# Mutations in an antibody Fv against a Bacillota glyoxalase-family protein

A helical glutamate, lying between basic side chains and close to a glycine-rich loop and a strand, marked the site on the target, a glyoxalase/fosfomycin resistance/dioxygenase domain-containing protein from Bacillota. All structures and binding effects described here were predicted by computation, and none was measured.

Target sequence: MSKLYPYIYCEDARKQAAFYAEALGGAIESVQTYEAFPGANNPNGVLHLVLQAAGQTFYMADAETVRRGNGMDLVLEFATEEEAAQAFGRLSEGGSVIMKFERMFWGAMFGRLIDPFGVRWQISAEPSV

Starting Fv: VH: QVQLQESGPGLVKPSETLSLTCTVSGFSISGYNVHWVRQAPGKGLEWLGVIFTDDKTFYNTPFTSRLTISVDTSKNQFSLKLSSVTAADTAVYYCARSDFLTFDHWGQGTLVTVSS VL: EIVLTQSPDFQSVTPKEKVTITCRASQSISDLVHWYQQKPDQSPKLLIKHSDELASGIPSRFSGSGSGTDFTLTINSLEAEDAATYYCQQFLLVPYTFGQGTKLEIK

HC and LC denote the binder's heavy and light chains, each numbered sequentially rather than by an antibody scheme. In the starting model the glutamate, target Glu22, hydrogen-bonded with LC His50 and lay against HC Phe100 and Leu101. Each candidate was made from the best design so far, called the parent, and compared with it.

## LC Ser30 to His

Changing LC Ser30 to His was expected to hurt greatly. The serine, in CDR-L1, had rested against target Arg14 and Lys15. A rigid ring may have fitted poorly beside these long basic side chains, but the candidate could not be placed reliably on the target. The parent was kept.

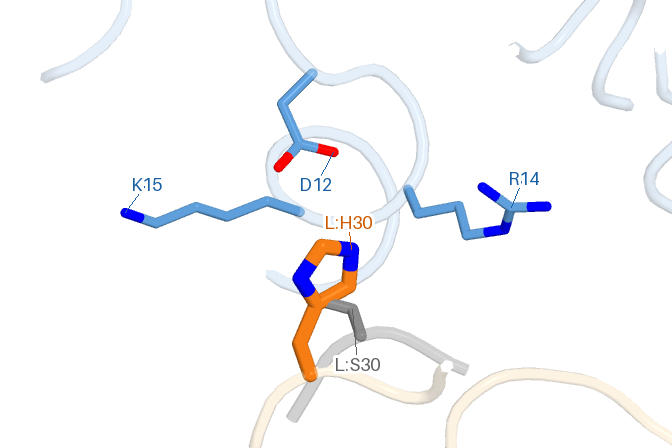
LC Ser30 to His beside target Asp12, Arg14 and Lys15, with the old side chain gray, the new one orange and target residues blue. Throughout, dashed lines are the polar contacts of just the one model drawn; the text goes by what most predictions agree on, which may be fewer bonds.

## HC Leu101 to Arg

The mutation of HC Leu101 to Arg was expected to hurt and was dropped. This CDR-H3 leucine had covered target Ala21 and Glu22. Arginine could in principle pair with the glutamate, but no dependable model showed this, and the spot may prefer a nonpolar side chain.

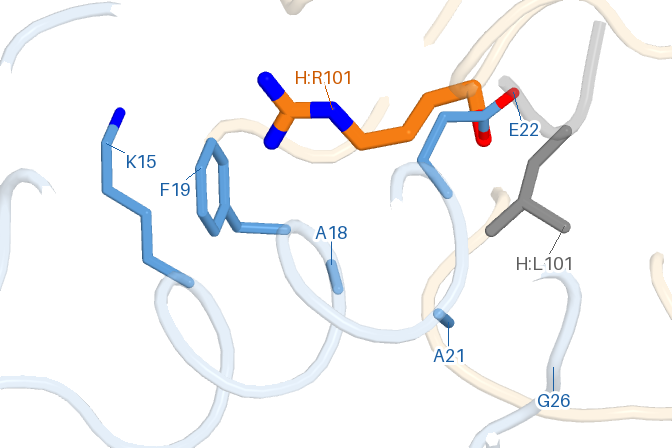
HC Leu101 to Arg, shown with target Ala18, Ala21 and Glu22.

## LC Leu32 to Ile

Although conservative, LC Leu32 to Ile was expected to hurt. The CDR-L1 leucine had touched target Ala18. Branching closer to the backbone may have altered its fit against the helix, though the new contacts were uncertain. Leucine stayed.

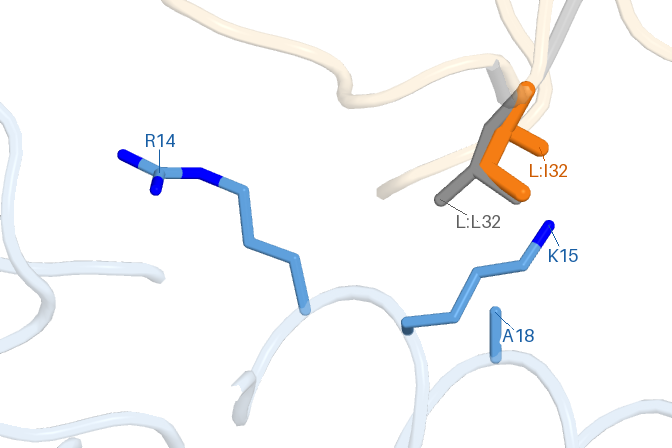
LC Leu32 to Ile near target Arg14, Lys15 and Ala18.

## HC Phe100 to Lys and LC Tyr96 to Leu

Together, HC Phe100 to Lys and LC Tyr96 to Leu were expected to hurt severely, and the parent stood. The CDR-H3 phenylalanine had lain across target Glu22, Ala23 and Arg90, while the CDR-L3 tyrosine grazed target Gly26 and Ala27. With both rings removed at once and no trustworthy structure, neither mutation could be blamed alone.

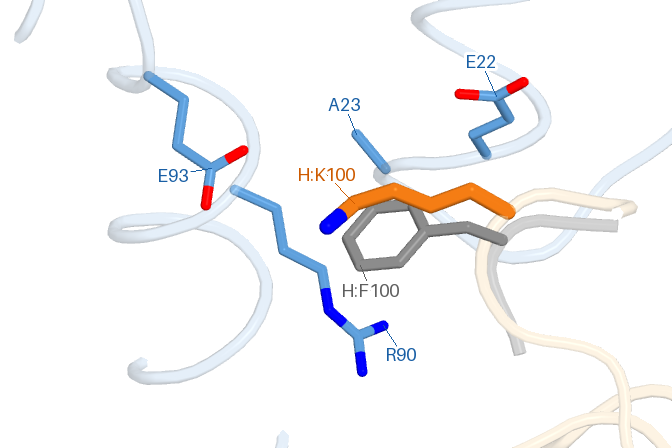
HC Phe100 to Lys among target Glu22, Ala23, Arg90 and Glu93.

## HC Asn33 to Leu and HC Phe52 to Gln

Pairing HC Asn33 to Leu with HC Phe52 to Gln was expected to hurt. The CDR-H1 asparagine had hydrogen-bonded to the backbone of target Gly25, which a leucine side chain cannot do. In CDR-H2, glutamine put a polar group where a ring had covered target Gly26 and Ala27. Either change may have mattered, but the new geometry was unresolved, and neither was kept.

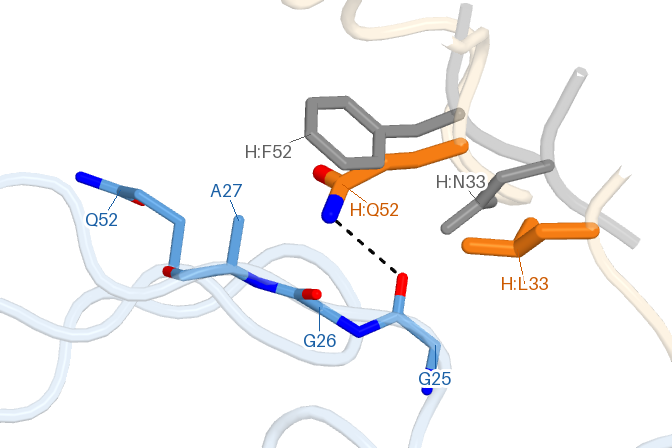
HC Phe52 to Gln and Asn33 to Leu by target Gly25, Gly26, Ala27 and Gln52.

## HC Ser28 to Ile and HC Phe100 to Val

HC Ser28 to Ile with HC Phe100 to Val was expected to hurt badly and was discarded. The CDR-H1 serine had only brushed target Glu82. Valine, short and branched, may have suited CDR-H3 less well than the phenylalanine that reached target Glu22 and Arg90. No reliable complex was available to support that reading.

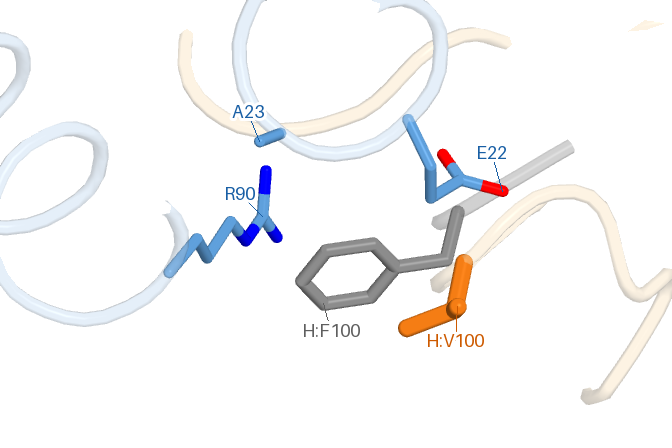
HC Phe100 to Val facing target Glu22, Ala23 and Arg90.

## HC Gly31 to Ser and LC Val94 to Thr

The next candidate carried HC Gly31 to Ser and LC Val94 to Thr, a combination expected to hurt. The CDR-H1 glycine had skimmed target Gln86. The CDR-L3 valine had leaned on target Glu29 and formed a backbone-to-backbone hydrogen bond with target Ile28. Threonine could preserve such a bond, and without a credible model the cause remained open. The starting design was still the parent.

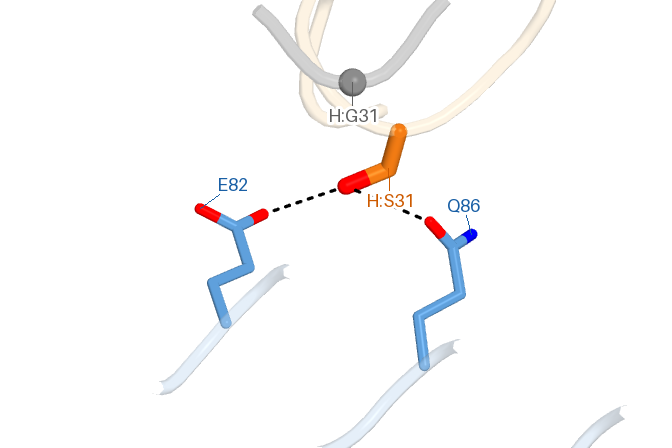
HC Gly31 to Ser near target Glu82 and Gln86.

## HC Phe52 to Leu

On its own, HC Phe52 to Leu was expected to help greatly, and this candidate became the parent. Leucine covered target Gly26 and Ala27 as phenylalanine had, and the differences appeared around it. HC Thr53 gained a hydrogen bond to the backbone of target Leu24, HC Asn33 settled against target Gly25, and HC Ser30 reached target Glu83, while LC Leu93 left target Ser30. Glycine and alanine leave the backbone exposed, so a smaller nonpolar side chain probably let the neighboring HC residues approach it more closely.

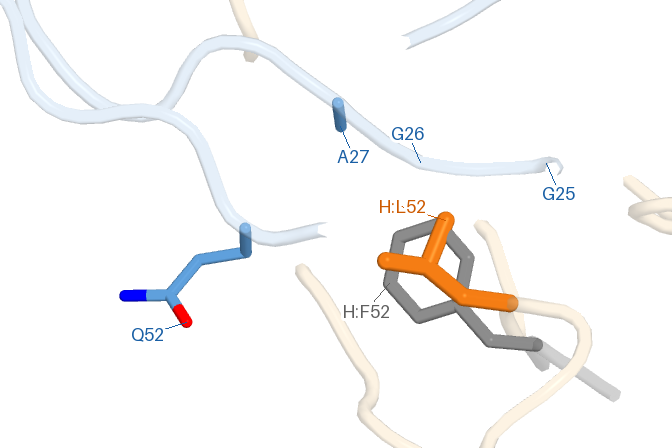
HC Phe52 to Leu over target Gly25, Gly26, Ala27 and Gln52.

## HC Phe58 to Leu and LC Val94 to Thr

On the new parent, HC Phe58 to Leu and LC Val94 to Thr were expected to hurt substantially. The CDR-H2 phenylalanine had spanned target Ala27, Glu29 and Gln52, of which leucine reached only Glu29. Threonine kept the bond with target Ile28 and added another to the backbone of target Glu29. Elsewhere, HC Ser30 lost target Glu83 and LC Leu32 lost target Ala18. The extra bond apparently did not repay the lost packing, and the pair was dropped.

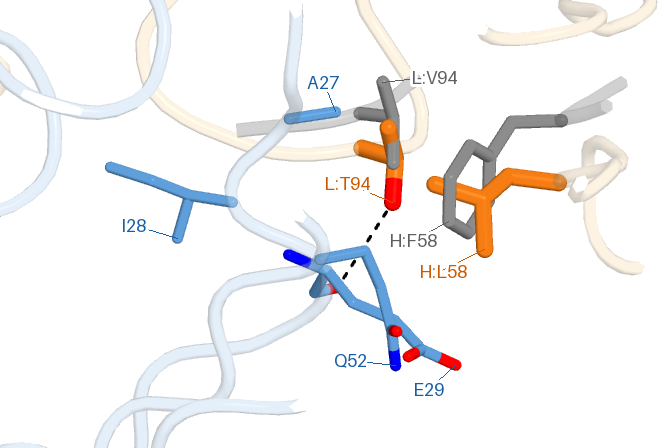
HC Phe58 to Leu and LC Val94 to Thr along target Ala27, Ile28, Glu29 and Gln52.

## HC Asp99 to Glu and LC Leu32 to Glu

Introducing HC Asp99 to Glu and LC Leu32 to Glu was expected to hurt. The CDR-H3 salt bridge with target Arg90 survived the longer side chain. LC Leu32, however, had lain against target Arg14 and Ala18, whereas glutamate scarcely met Ala18. Target Glu22 also exchanged its hydrogen bond with LC His50 for one with the HC Phe100 backbone. Lost nonpolar contact was a plausible cause, and neither mutation was carried forward.

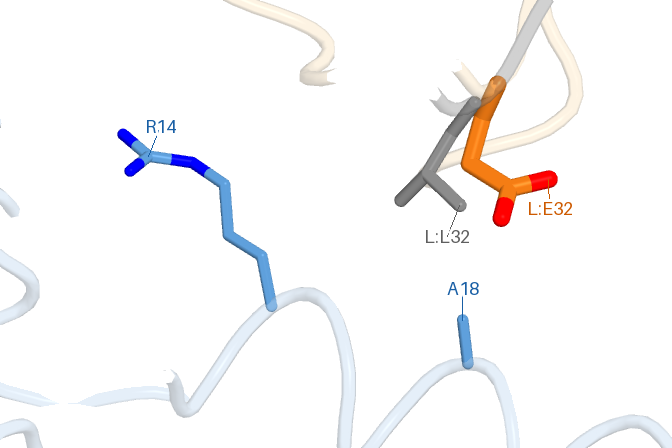
LC Leu32 to Glu beside target Arg14 and Ala18.

## LC Ser28 to Pro and LC Leu32 to Gly

Within CDR-L1, LC Ser28 to Pro and LC Leu32 to Gly were expected to hurt heavily. In this parent the serine hydrogen-bonded to target Asn44, which proline merely rested against. Glycine gave up the leucine's contacts with target Arg14 and Ala18. Both replacements also have unusual backbone preferences and may have reshaped the loop. The parent was retained.

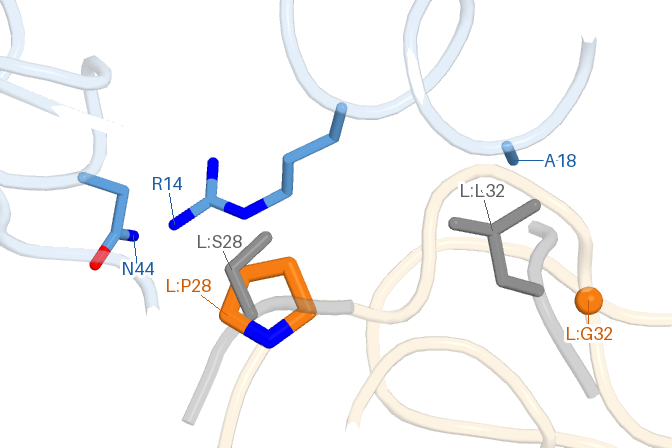
LC Ser28 to Pro and Leu32 to Gly with target Arg14, Ala18 and Asn44.

## HC Leu101 to Met and LC Ser30 to Trp

HC Leu101 to Met combined with LC Ser30 to Trp was expected to hurt greatly and was set aside. Methionine kept the contacts with target Ala21 and Glu22 and added Ala18. Tryptophan lay on target Arg14, where serine had touched Lys15. These contacts did not explain so large an effect, although the bulky indole may have been hard to accommodate.

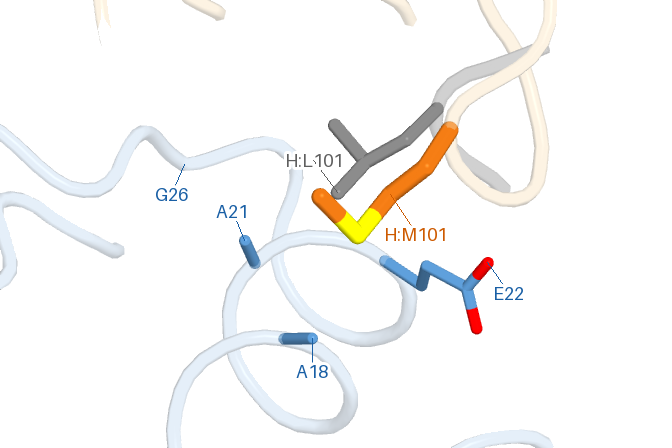
HC Leu101 to Met against target Ala18, Ala21, Glu22 and Gly26.

## HC Phe100 to Lys and LC Ser30 to Ile

Jointly, HC Phe100 to Lys and LC Ser30 to Ile were expected to help, and both entered the parent. Isoleucine touched target Arg14 as well as Lys15, plausibly along their nonpolar stems. Lysine only grazed target Glu22, against which phenylalanine had packed. That glutamate lost its hydrogen bond with LC His50 and now sat near the like charge of HC Asp99. HC Ser30 also left target Glu83, and LC Leu32 left target Ala18.

The contacts pointed toward isoleucine as the source of the gain, but lysine may have offset the local negative charge, and neither was tested alone. Its earlier pairing with LC Tyr96 to Leu had therefore not ruled lysine out.

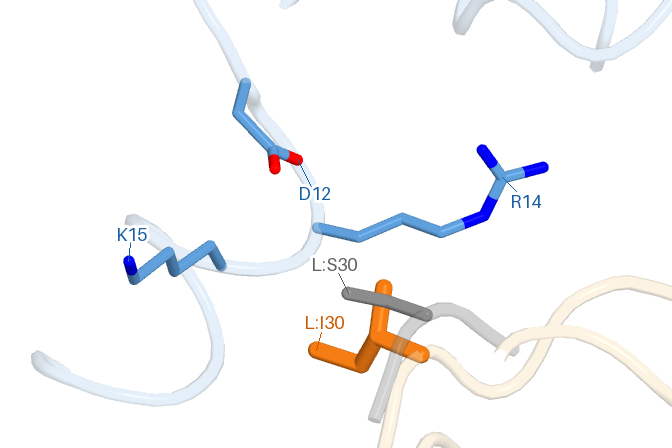
LC Ser30 to Ile beside target Asp12, Arg14 and Lys15.

## HC Gly31 to Ser and HC Phe103 to Ile

Adding HC Gly31 to Ser and HC Phe103 to Ile was expected to hurt severely, so neither was adopted. Serine lost the glycine's faint contact with target Gln86 and Arg90, while position 103 in CDR-H3 had no lasting target contact with either side chain. HC Asn33 stopped packing against target Gly25, and HC Asp99 moved away from target Glu22. The direct contacts explained little, suggesting a change in loop shape or support.

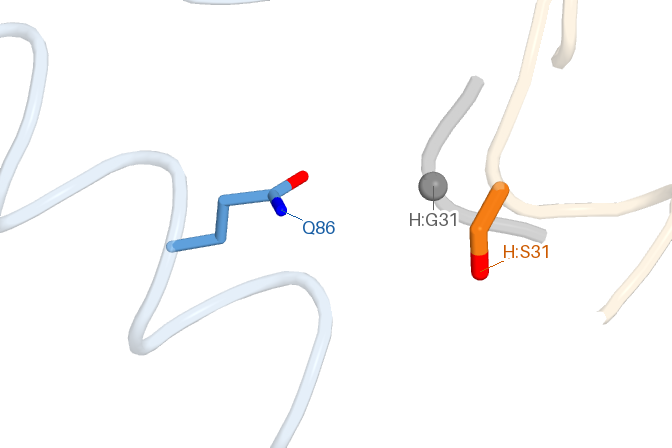
HC Gly31 to Ser next to target Gln86.

## HC Leu52 to Ile and LC Tyr96 to Thr

The mutations HC Leu52 to Ile and LC Tyr96 to Thr were expected to hurt badly. Isoleucine held target Gly26 but lost Ala27, and threonine lost the tyrosine's light touch on that same alanine. LC Val94 moved onto it, HC Ser30 regained target Glu83, and HC Asp99 no longer crowded target Glu22. These gains apparently could not replace the leucine's shape, the tyrosine's bulk or both, and the parent stayed.

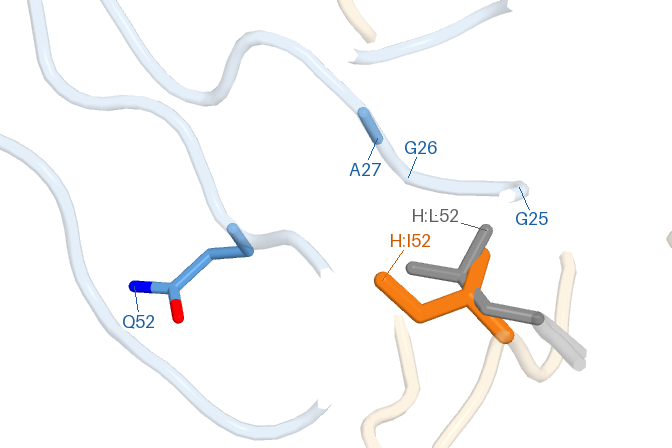
HC Leu52 to Ile over target Gly25, Gly26, Ala27 and Gln52.

## HC Leu52 to His and HC Phe58 to Tyr

In CDR-H2, HC Leu52 to His and HC Phe58 to Tyr were expected to hurt greatly and were not kept. Histidine hydrogen-bonded to the backbone of target Gly25 and retained Gly26, but lost Ala27. Tyrosine stayed on target Ala27 and Glu29 and hydrogen-bonded to the latter, but lost Gln52. HC Asn33 no longer packed against target Gly25, and HC Asp54 lost its bond and packing with target Gly55. The new polar groups seemed to have displaced a better fit.

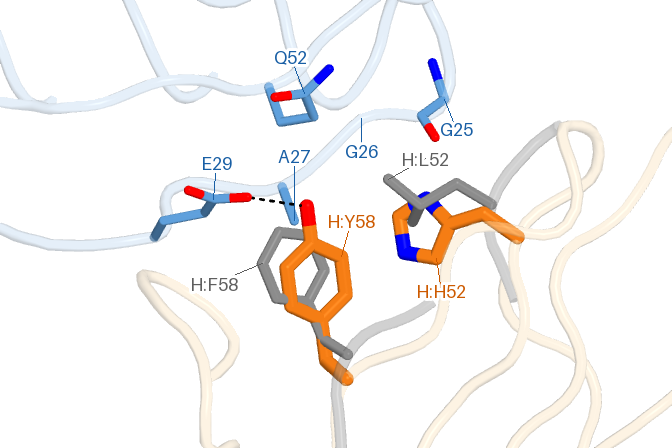
HC Phe58 to Tyr and Leu52 to His with target Gly25, Gly26, Ala27, Glu29 and Gln52.

## HC Phe52 to Leu, HC Phe100 to Lys and LC Ser30 to Ile combined

The best design carried these three mutations, which together were expected to help greatly relative to the start. Its interface was modelled with confidence.

Final Fv: VH: QVQLQESGPGLVKPSETLSLTCTVSGFSISGYNVHWVRQAPGKGLEWLGVILTDDKTFYNTPFTSRLTISVDTSKNQFSLKLSSVTAADTAVYYCARSDKLTFDHWGQGTLVTVSS VL: EIVLTQSPDFQSVTPKEKVTITCRASQSIIDLVHWYQQKPDQSPKLLIKHSDELASGIPSRFSGSGSGTDFTLTINSLEAEDAATYYCQQFLLVPYTFGQGTKLEIK

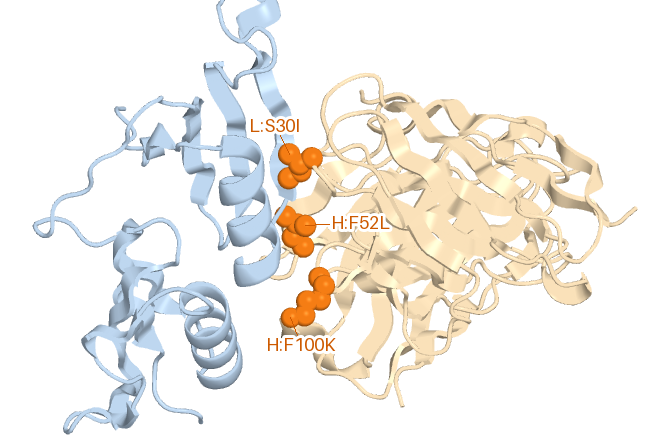
The whole final complex, with the target pale blue, the binder pale orange and side chains that differ from the start as orange spheres.

Over the target's glycine loop and adjoining strand, the predictions favored leucine at HC 52, the only gain isolated by a single mutation, and phenylalanine at HC 58. Hydrogen bonds to the target backbone surrounded this patch, from HC Asn33 to Gly25, HC Asp54 to Gly55 and the LC Val94 backbone to Ile28, with LC Leu92 and Leu93 packing alongside. Along the helix from target Arg14 to Glu22, they favored aliphatic side chains: isoleucine at LC 30 and leucine at LC 32 and HC 101. An acid at HC 99 paired with target Arg90, and HC 100 did not need to be aromatic.

The predictions disfavored rings at LC 30 and HC 52, arginine at HC 101, and even a leucine-to-isoleucine swap at LC 32. Shrinking HC Phe58, HC Phe103 or LC Tyr96 also fared poorly, although only in paired mutations. Overall, they favored close nonpolar fit over added hydrogen bonds that came at the cost of packing.